The binder covers a patch of helices and loops on a STAS domain-containing protein from Streptomyces. Much of this surface is nonpolar, with charged side chains around it.

Target: MVEIRGTIDLSTVPEIQVHTDAATAPHRAEVIVDLRPVQFLDCSALGLLCRARRRAVERDGRLALVCVRPWHLRILEATGLKELFRPLATVEEALKRKH

Starting binder: MSLEELAKELREIVLRKYPDEDSVRLELPSGKTFTFFRVDPERMLFSLEDENGRRYMLAIRKDGKVKALNVNRPSEISDEEAIEILRELIEALR

Backbone model:
């Protein structure tokens, strides 16, 4: 599970990417990204999420996204990413789907 | 040119110039920052930050369909605004 807190921006993306790259490196990795603690979701954050999902899918894994803020969900919908990520309301829900 | 035709052109330019890149970040001559992200074979995500700090994002599909928005105050932008952004990006990348 990857939990992200605070702000995702140009200054924080490299550090976060190290963690998401590591979490998505194993074959058939199942990764949970929790955006609930995140206040701002910008272009850098979306790029990070897309990279992580791409890495997981390429290795026969998957990425589950927890995202509840209406503003964040509106960005995902407008960019066409909501169908791709199918965001969930809780980490608990994401864990149950793995089973 | 239509929005869809410009979107297809931009996608083709990016695929030609950066065939092996998952993502690219460029500073344009105007001082704007351009990035793209390869989402999957069907979709690319493009972002642009202008000199005023406005951040735009365009989701461009293989068939040329586009969703464009201002991410600072998330709202879709007009087709006319999206066309202007696409023309600038195409010209900068030619």
């Amino acid at each position: 599970m990857v939990e992200i807190r605070g702000t995702i921006d140009l200054s924080t993306v490299p550090e976060i990417q190290v963690h998401t790259d590591a979490a998505t490196a194993p074959h058939r990795a199942e990764v949970i990204v929790d955006l609930r603690p995140v206040q701002f979701l910008d272009c850098s954050a979306l790029g990070l999420l897309c990279r992580a999902r791409r890495r997981a899918v390429e290795r026969d894994g998957r990425l589950a996204l927890v995202c509840v803020r209406p503003w964040h969900l509106r960005i995902l919908e407008a960019t066409g990413l909501k169908e791709l990520f199918r965001p969930l309301a809780t980490v608990e829900e994401a864990l149950k789907r793995k089973h | 040119m239509s929005l869809e035709e410009l979107a297809k052109e931009l996608r083709e330019i990016v695929l030609r110039k950066y065939p092996d890149e998952d993502s690219v970040r460029l500073e344009l001559p105007s001082g704007k920052t351009f990035t793209f992200f390869r989402v999957d074979p069907e979709r690319m995500l493009f972002s642009l930050e202008d000199e005023n700090g406005r951040r735009y994002m365009l989701a461009i599909r293989k068939d040329g369909k586009v969703k464009a928005l201002n991410v600072n105050r998330p709202s879709e932008i007009s087709d006319e605004e999206a066309i202007e952004i696409l023309r600038e990006l195409i010209e900068a990348l030619r």

Every structure and every effect on binding here comes from computation, not experiment. Below, spelled-out residues belong to the binder, and three-letter residues to the target unless marked otherwise. Each variant is built on and compared with the incumbent, the best design so far.

Arginine 38 to tyrosine, lysine 67 to tryptophan and leucine 69 to valine: keep or toss? The arginine grazes Arg54, the lysine grazes Ala78, and the leucine rests against Ala78.

Result: Either. Predicted binding is about the same, and the incumbent stays. Tyrosine makes a backbone hydrogen bond to Arg54 and tryptophan covers Ala78 and Thr79, while valine hardly reaches Ala78. Gains and losses may cancel.

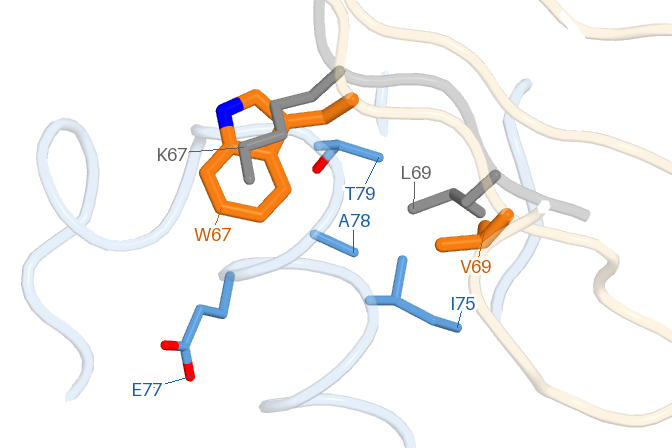
Lysine 67 to tryptophan and leucine 69 to valine near Ala78 and Thr79, with old side chains gray, new ones orange and target residues blue. Dashes in these pictures mark polar contacts in a single prediction; the text follows the consensus of the predictions, so the two can differ.

Leucine 45 contacts Leu46 and Thr79, while aspartate 63 has no steady partner. Do leucine 45 to isoleucine and aspartate 63 to asparagine make a better binder?

Result: Yes, by prediction, and both carry forward. Isoleucine meets Thr79 and Leu81, asparagine stays unengaged, and arginine 55 loses its salt bridge to Asp42. The branched isoleucine may fit this nonpolar patch better, though neither mutation is tested alone.

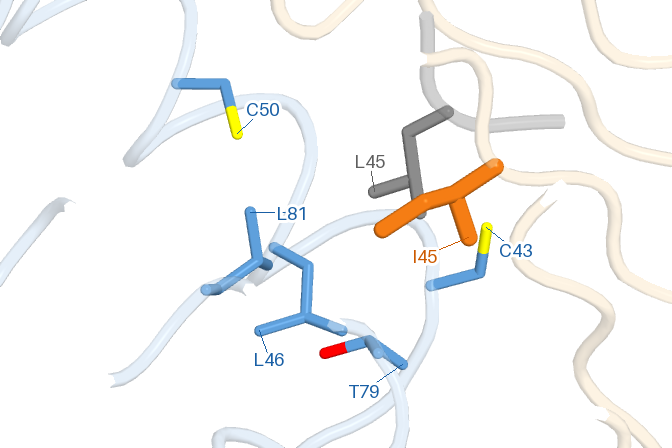
Leucine 45 to isoleucine among Leu46, Thr79 and Leu81.

How do alanine 59 to glutamate and proline 74 to glutamate look? Alanine touches Thr79; proline lies against Trp71 and Ile75 and makes a backbone hydrogen bond to Arg74.

Result: Very poor. Predicted binding deteriorates sharply, and no reliable complex emerges. Burying charge against these largely nonpolar partners is probably costly.

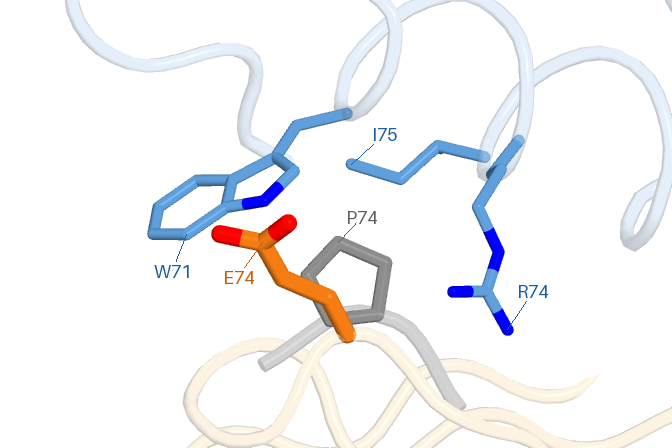
Proline 74 to glutamate, overlaid on the earlier design's pose, near Trp71, Arg74 and Ile75.

Do serine 47 to valine, lysine 67 to methionine and leucine 69 to alanine affect binding? Serine contacts Cys43, lysine skims Ala78, and leucine sits against Ala78.

Result: They seem to: predicted binding weakens greatly, leaving the binder's placement uncertain. Valine may crowd Cys43, or alanine may leave a gap.

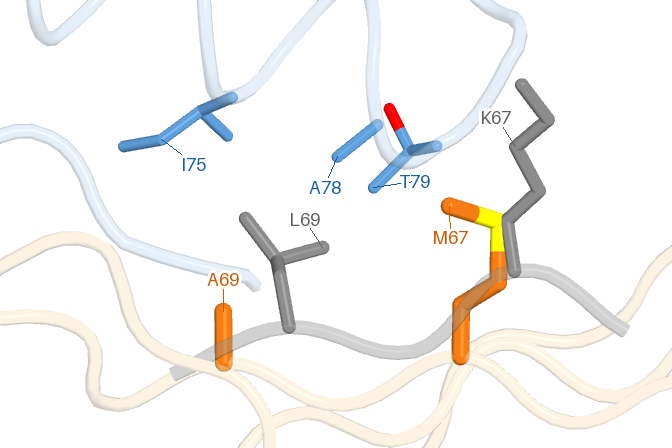
Lysine 67 to methionine and leucine 69 to alanine near Ile75, Ala78 and Thr79.

Aspartate 22 to glutamate, serine 23 to phenylalanine and serine 47 to glycine: keep or toss? Aspartate forms salt bridges with Arg51 and Arg54, serine 23 lacks a steady contact, and serine 47 meets Cys43.

Result: Keep all three; predicted binding improves. Glutamate retains both bridges, phenylalanine reaches Ser44, and glycine only brushes Cys43. Methionine 57 gains Ile75, though threonine 35 loses Cys43 and arginine 38 loses a backbone bond to Arg54. The ring plausibly adds buried surface while glycine makes room.

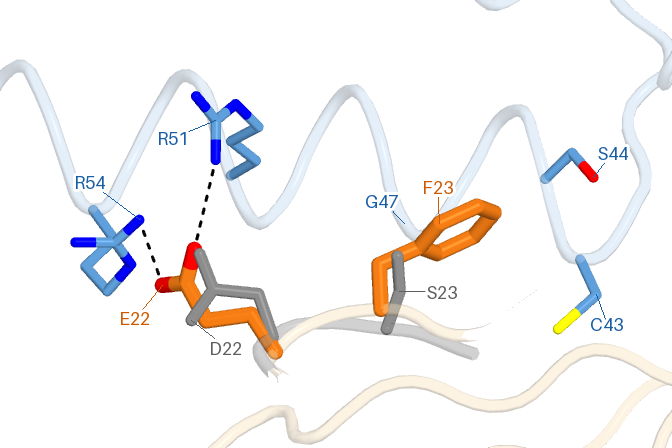
Aspartate 22 to glutamate and serine 23 to phenylalanine near Ser44, Arg51 and Arg54.

Do phenylalanine 23 to histidine, phenylalanine 37 to tyrosine and phenylalanine 46 to threonine beat the incumbent? The first ring touches Ser44, the second spans Cys43, Leu46, Gly47 and Cys50, and the third grazes Cys43.

Result: No, this is predicted to be a poorer binder. Histidine and threonine keep the old contacts, but tyrosine holds only Gly47 and Cys50. Its hydroxyl may suit this nonpolar spot badly.

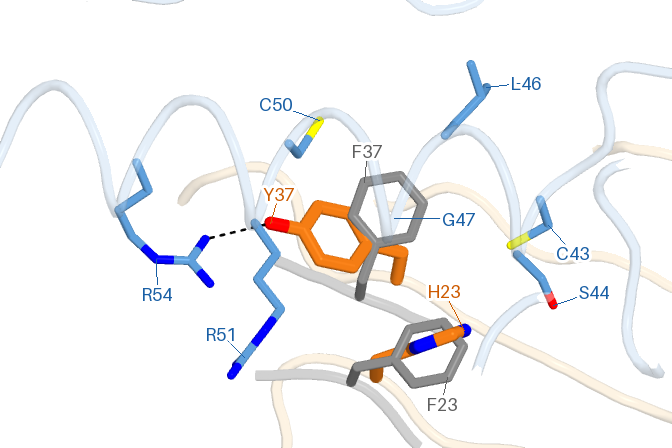
Phenylalanine 37 to tyrosine and phenylalanine 23 to histidine near Cys43, Ser44, Gly47 and Cys50.

How do phenylalanine 37 to leucine, arginine 43 to leucine and methionine 57 to leucine look? The ring spans Cys43, Leu46, Gly47 and Cys50, arginine hydrogen-bonds to the Gly80 backbone, and methionine touches Asp42, Cys43, Leu46 and Ile75.

Result: Promising. Predicted binding improves, making this the incumbent. Leucine 37 keeps Leu46 and Gly47, leucine 43 skims Thr79 and Leu81, and leucine 57 keeps Cys43. Threonine 35 regains Cys43 and arginine 55 meets Phe40, but glutamate 22 loses its Arg51 bridge. These contacts do not explain the gain.

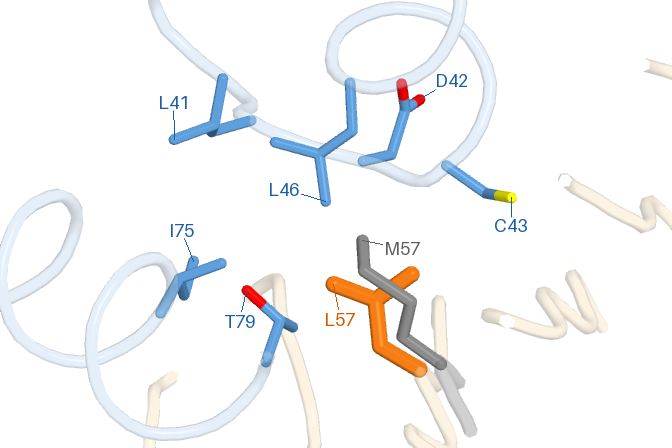
Methionine 57 to leucine near Asp42, Cys43, Leu46 and Ile75.

Arginine 55 now lies against Phe40 and pairs with Asp42, and alanine 59 touches Thr79. Do arginine 55 to leucine and alanine 59 to leucine affect binding?

Result: Apparently: predicted binding weakens. Leucine 55 keeps Phe40 but cannot form the salt bridge. Leucine 59 reaches Ala78 and Thr79, and backbone bonds to Trp71 appear elsewhere, yet valine 39 and isoleucine 45 lose Leu81. Added bulk may shift the binder.

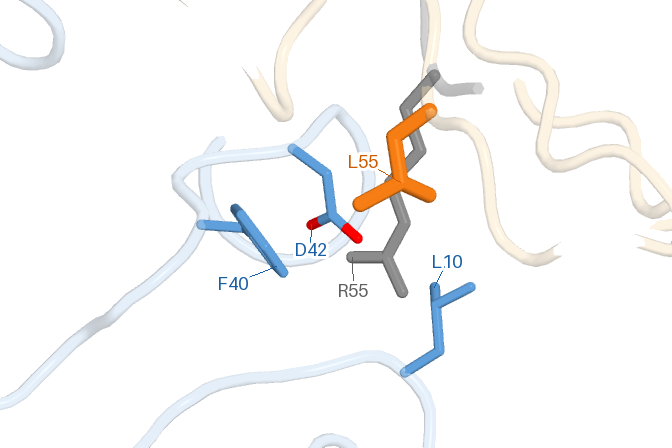
Arginine 55 to leucine near Phe40 and Asp42.

Leucine 69 to valine and proline 74 to alanine: keep or toss? Leucine contacts Ile75 and Ala78, and proline contacts Trp71.

Result: Toss; predicted binding worsens. Alanine still meets Trp71, but valine merely brushes Ala78. The same valine appeared in the neutral first variant, so either losing proline's rigidity matters or the other mutations there compensated.

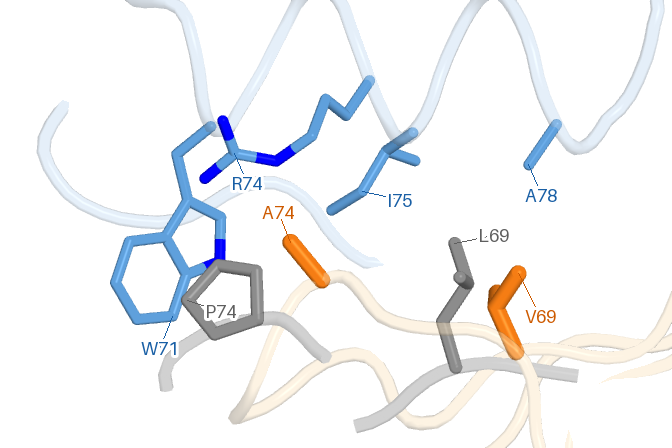
Proline 74 to alanine and leucine 69 to valine near Trp71, Ile75 and Ala78.

Glycine 47 lightly touches Cys43, and serine 75 lightly touches Trp71. Do glycine 47 to proline and serine 75 to alanine give a better binder?

Result: No, a far poorer one is predicted, with no dependable binding arrangement. Proline lacks a backbone NH and probably disrupts the strand facing Cys43.

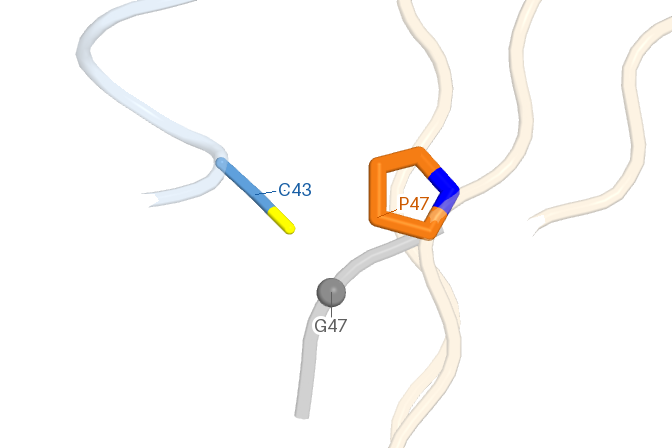
Glycine 47 to proline beside Cys43.

How do leucine 57 to tryptophan, asparagine 70 to valine and asparagine 72 to phenylalanine look? Leucine contacts Cys43, while the asparagines graze Trp71 and Phe40, respectively.

Result: Very poor. Predicted binding falls steeply, and the complex cannot be modelled with confidence. Tryptophan may be too large for this central position.

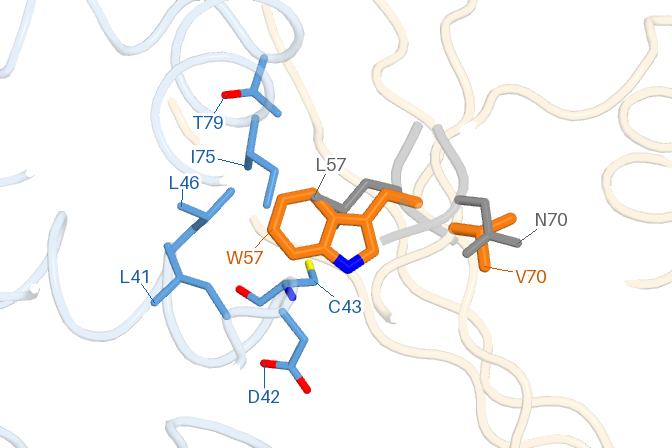
Leucine 57 to tryptophan and asparagine 70 to valine, with Cys43, Leu46 and Ile75 drawn.

Do phenylalanine 23 to methionine and leucine 37 to lysine affect binding? The ring covers Cys43 and Ser44, and leucine meets Leu46 and Gly47.

Result: They seem to: predicted binding is much weaker. Methionine moves to Leu10, lysine keeps only Gly47, and neighboring contacts rearrange, with arginine 55 bridging to Asp9. A charge on this nonpolar surface is a likely burden.

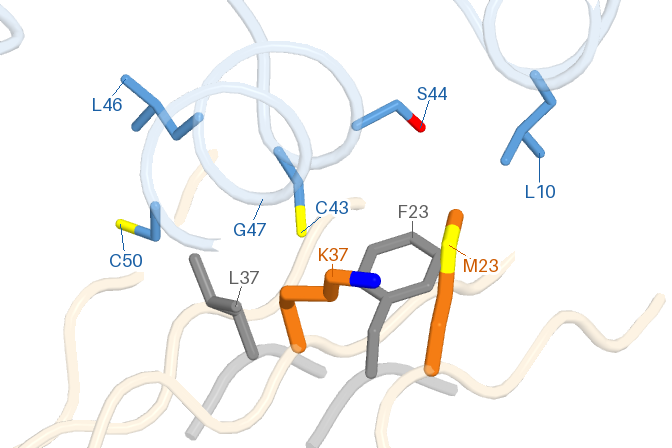
Leucine 37 to lysine and phenylalanine 23 to methionine near Leu10, Ser44, Leu46 and Gly47.

Phenylalanine 23 to serine, glutamate 49 to methionine and lysine 67 to asparagine: keep or toss? The ring covers Cys43 and Ser44, glutamate skims Leu10, and lysine contacts Ala78.

Result: Toss; predicted binding worsens greatly. Asparagine retains Ala78, but serine and methionine find no steady partner. Losing the ring's coverage probably contributes.

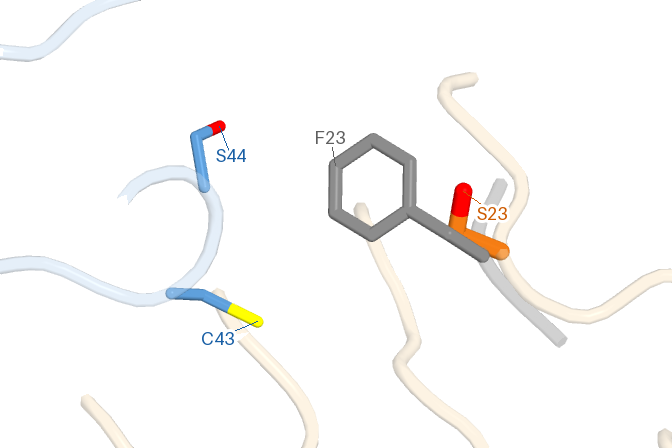
Phenylalanine 23 to serine near Cys43 and Ser44.

Do glutamate 22 to aspartate, valine 39 to alanine and arginine 55 to tyrosine improve on the incumbent? Glutamate pairs with Arg54, valine touches Leu81, and arginine meets Phe40 and pairs with Asp42.

Result: No, predicted binding is far poorer. Aspartate keeps its bridge, but alanine scarcely reaches Leu81. Tyrosine contacts Phe40 and Asp42 and hydrogen-bonds to the Cys43 backbone, which apparently cannot offset the lost charge pair and nonpolar contact.

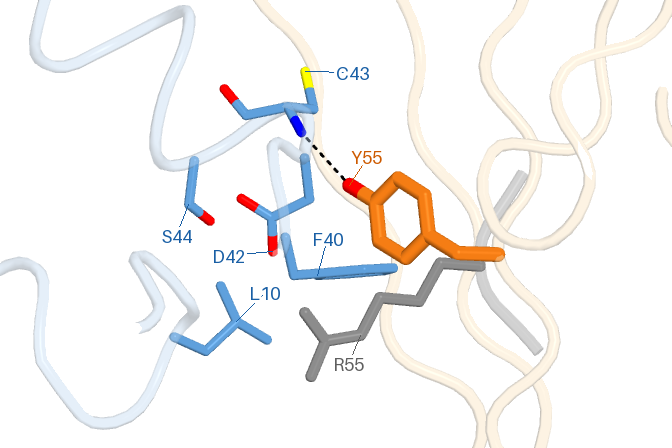
Arginine 55 to tyrosine near Phe40, Asp42 and Cys43.

How do phenylalanine 23 to glutamine and phenylalanine 36 to tyrosine look? The first covers Cys43 and Ser44; the second grazes Cys43.

Result: Poor; predicted binding deteriorates. Glutamine touches Gly47 instead, and tyrosine has no lasting contact. A flexible polar chain probably covers this spot less well than a ring.

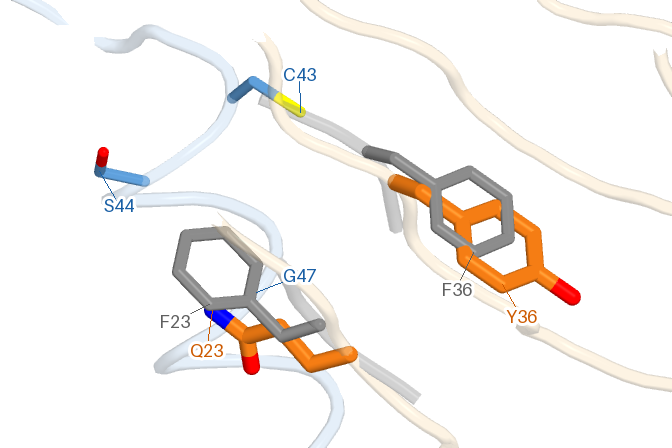
Phenylalanine 23 to glutamine and phenylalanine 36 to tyrosine near Cys43, Ser44 and Gly47.

Do threonine 35 to serine and leucine 37 to phenylalanine affect binding? Threonine contacts Cys43, and leucine contacts Leu46 and Gly47.

Result: They seem to: predicted binding improves, and both are kept. Serine only brushes Cys43, while the restored ring spans Cys43, Leu46, Gly47 and Cys50. Glutamate 22 regains its Arg51 bridge, though leucine 69 loses Ala78. The ring's broader coverage likely helps, suggesting that leucine 37 earlier advanced thanks to its companion mutations.

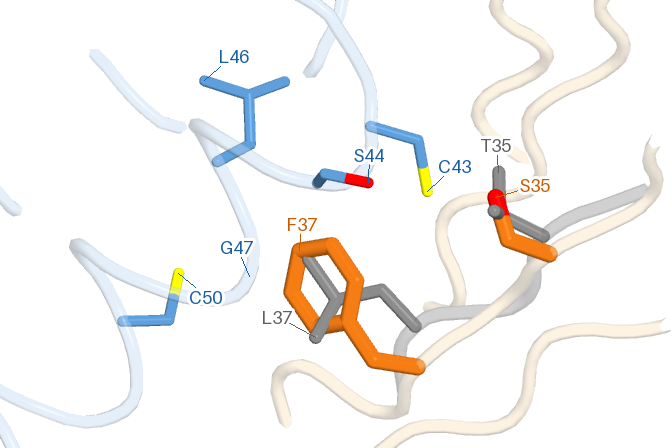
Leucine 37 to phenylalanine and threonine 35 to serine near Cys43, Leu46, Gly47 and Cys50.

This variant is the best overall, with a confidently modelled interface and far better predicted binding than the start.

Final binder: MSLEELAKELREIVLRKYPDEEFVRLELPSGKTFSFFRVDPELMIFGLEDENGRRYLLAIRKNGKVKALNVNRPSEISDEEAIEILRELIEALR

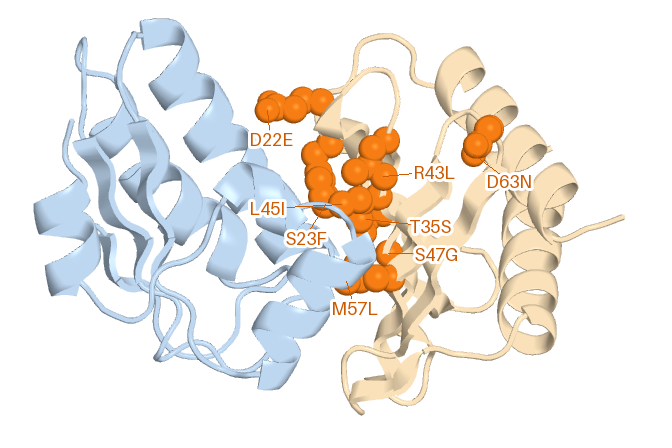
The final complex, with the target pale blue, the binder pale orange and side chains that differ from the start as orange spheres.

Because mutations came in groups, individual preferences remain inferences. The predictions favor phenylalanines at binder positions 23 and 37, covering the target helix from Cys43 to Cys50. Around them they favor moderate nonpolar side chains: valine 39 at Leu81, isoleucine 45 at Thr79, leucine 57 at Cys43 and Leu46, and leucine 69 and proline 74 at Trp71. Glycine 47 and alanine 59 stay small. At the rim, glutamate 22 pairs with Arg51 and Arg54, and arginine 55 with Asp42.

The predictions disfavor charge at binder positions 37, 59 and 74, polar replacements at 23, added bulk at 47, 57 or 59, proline in the strand at 47, and loss of the arginine at 55.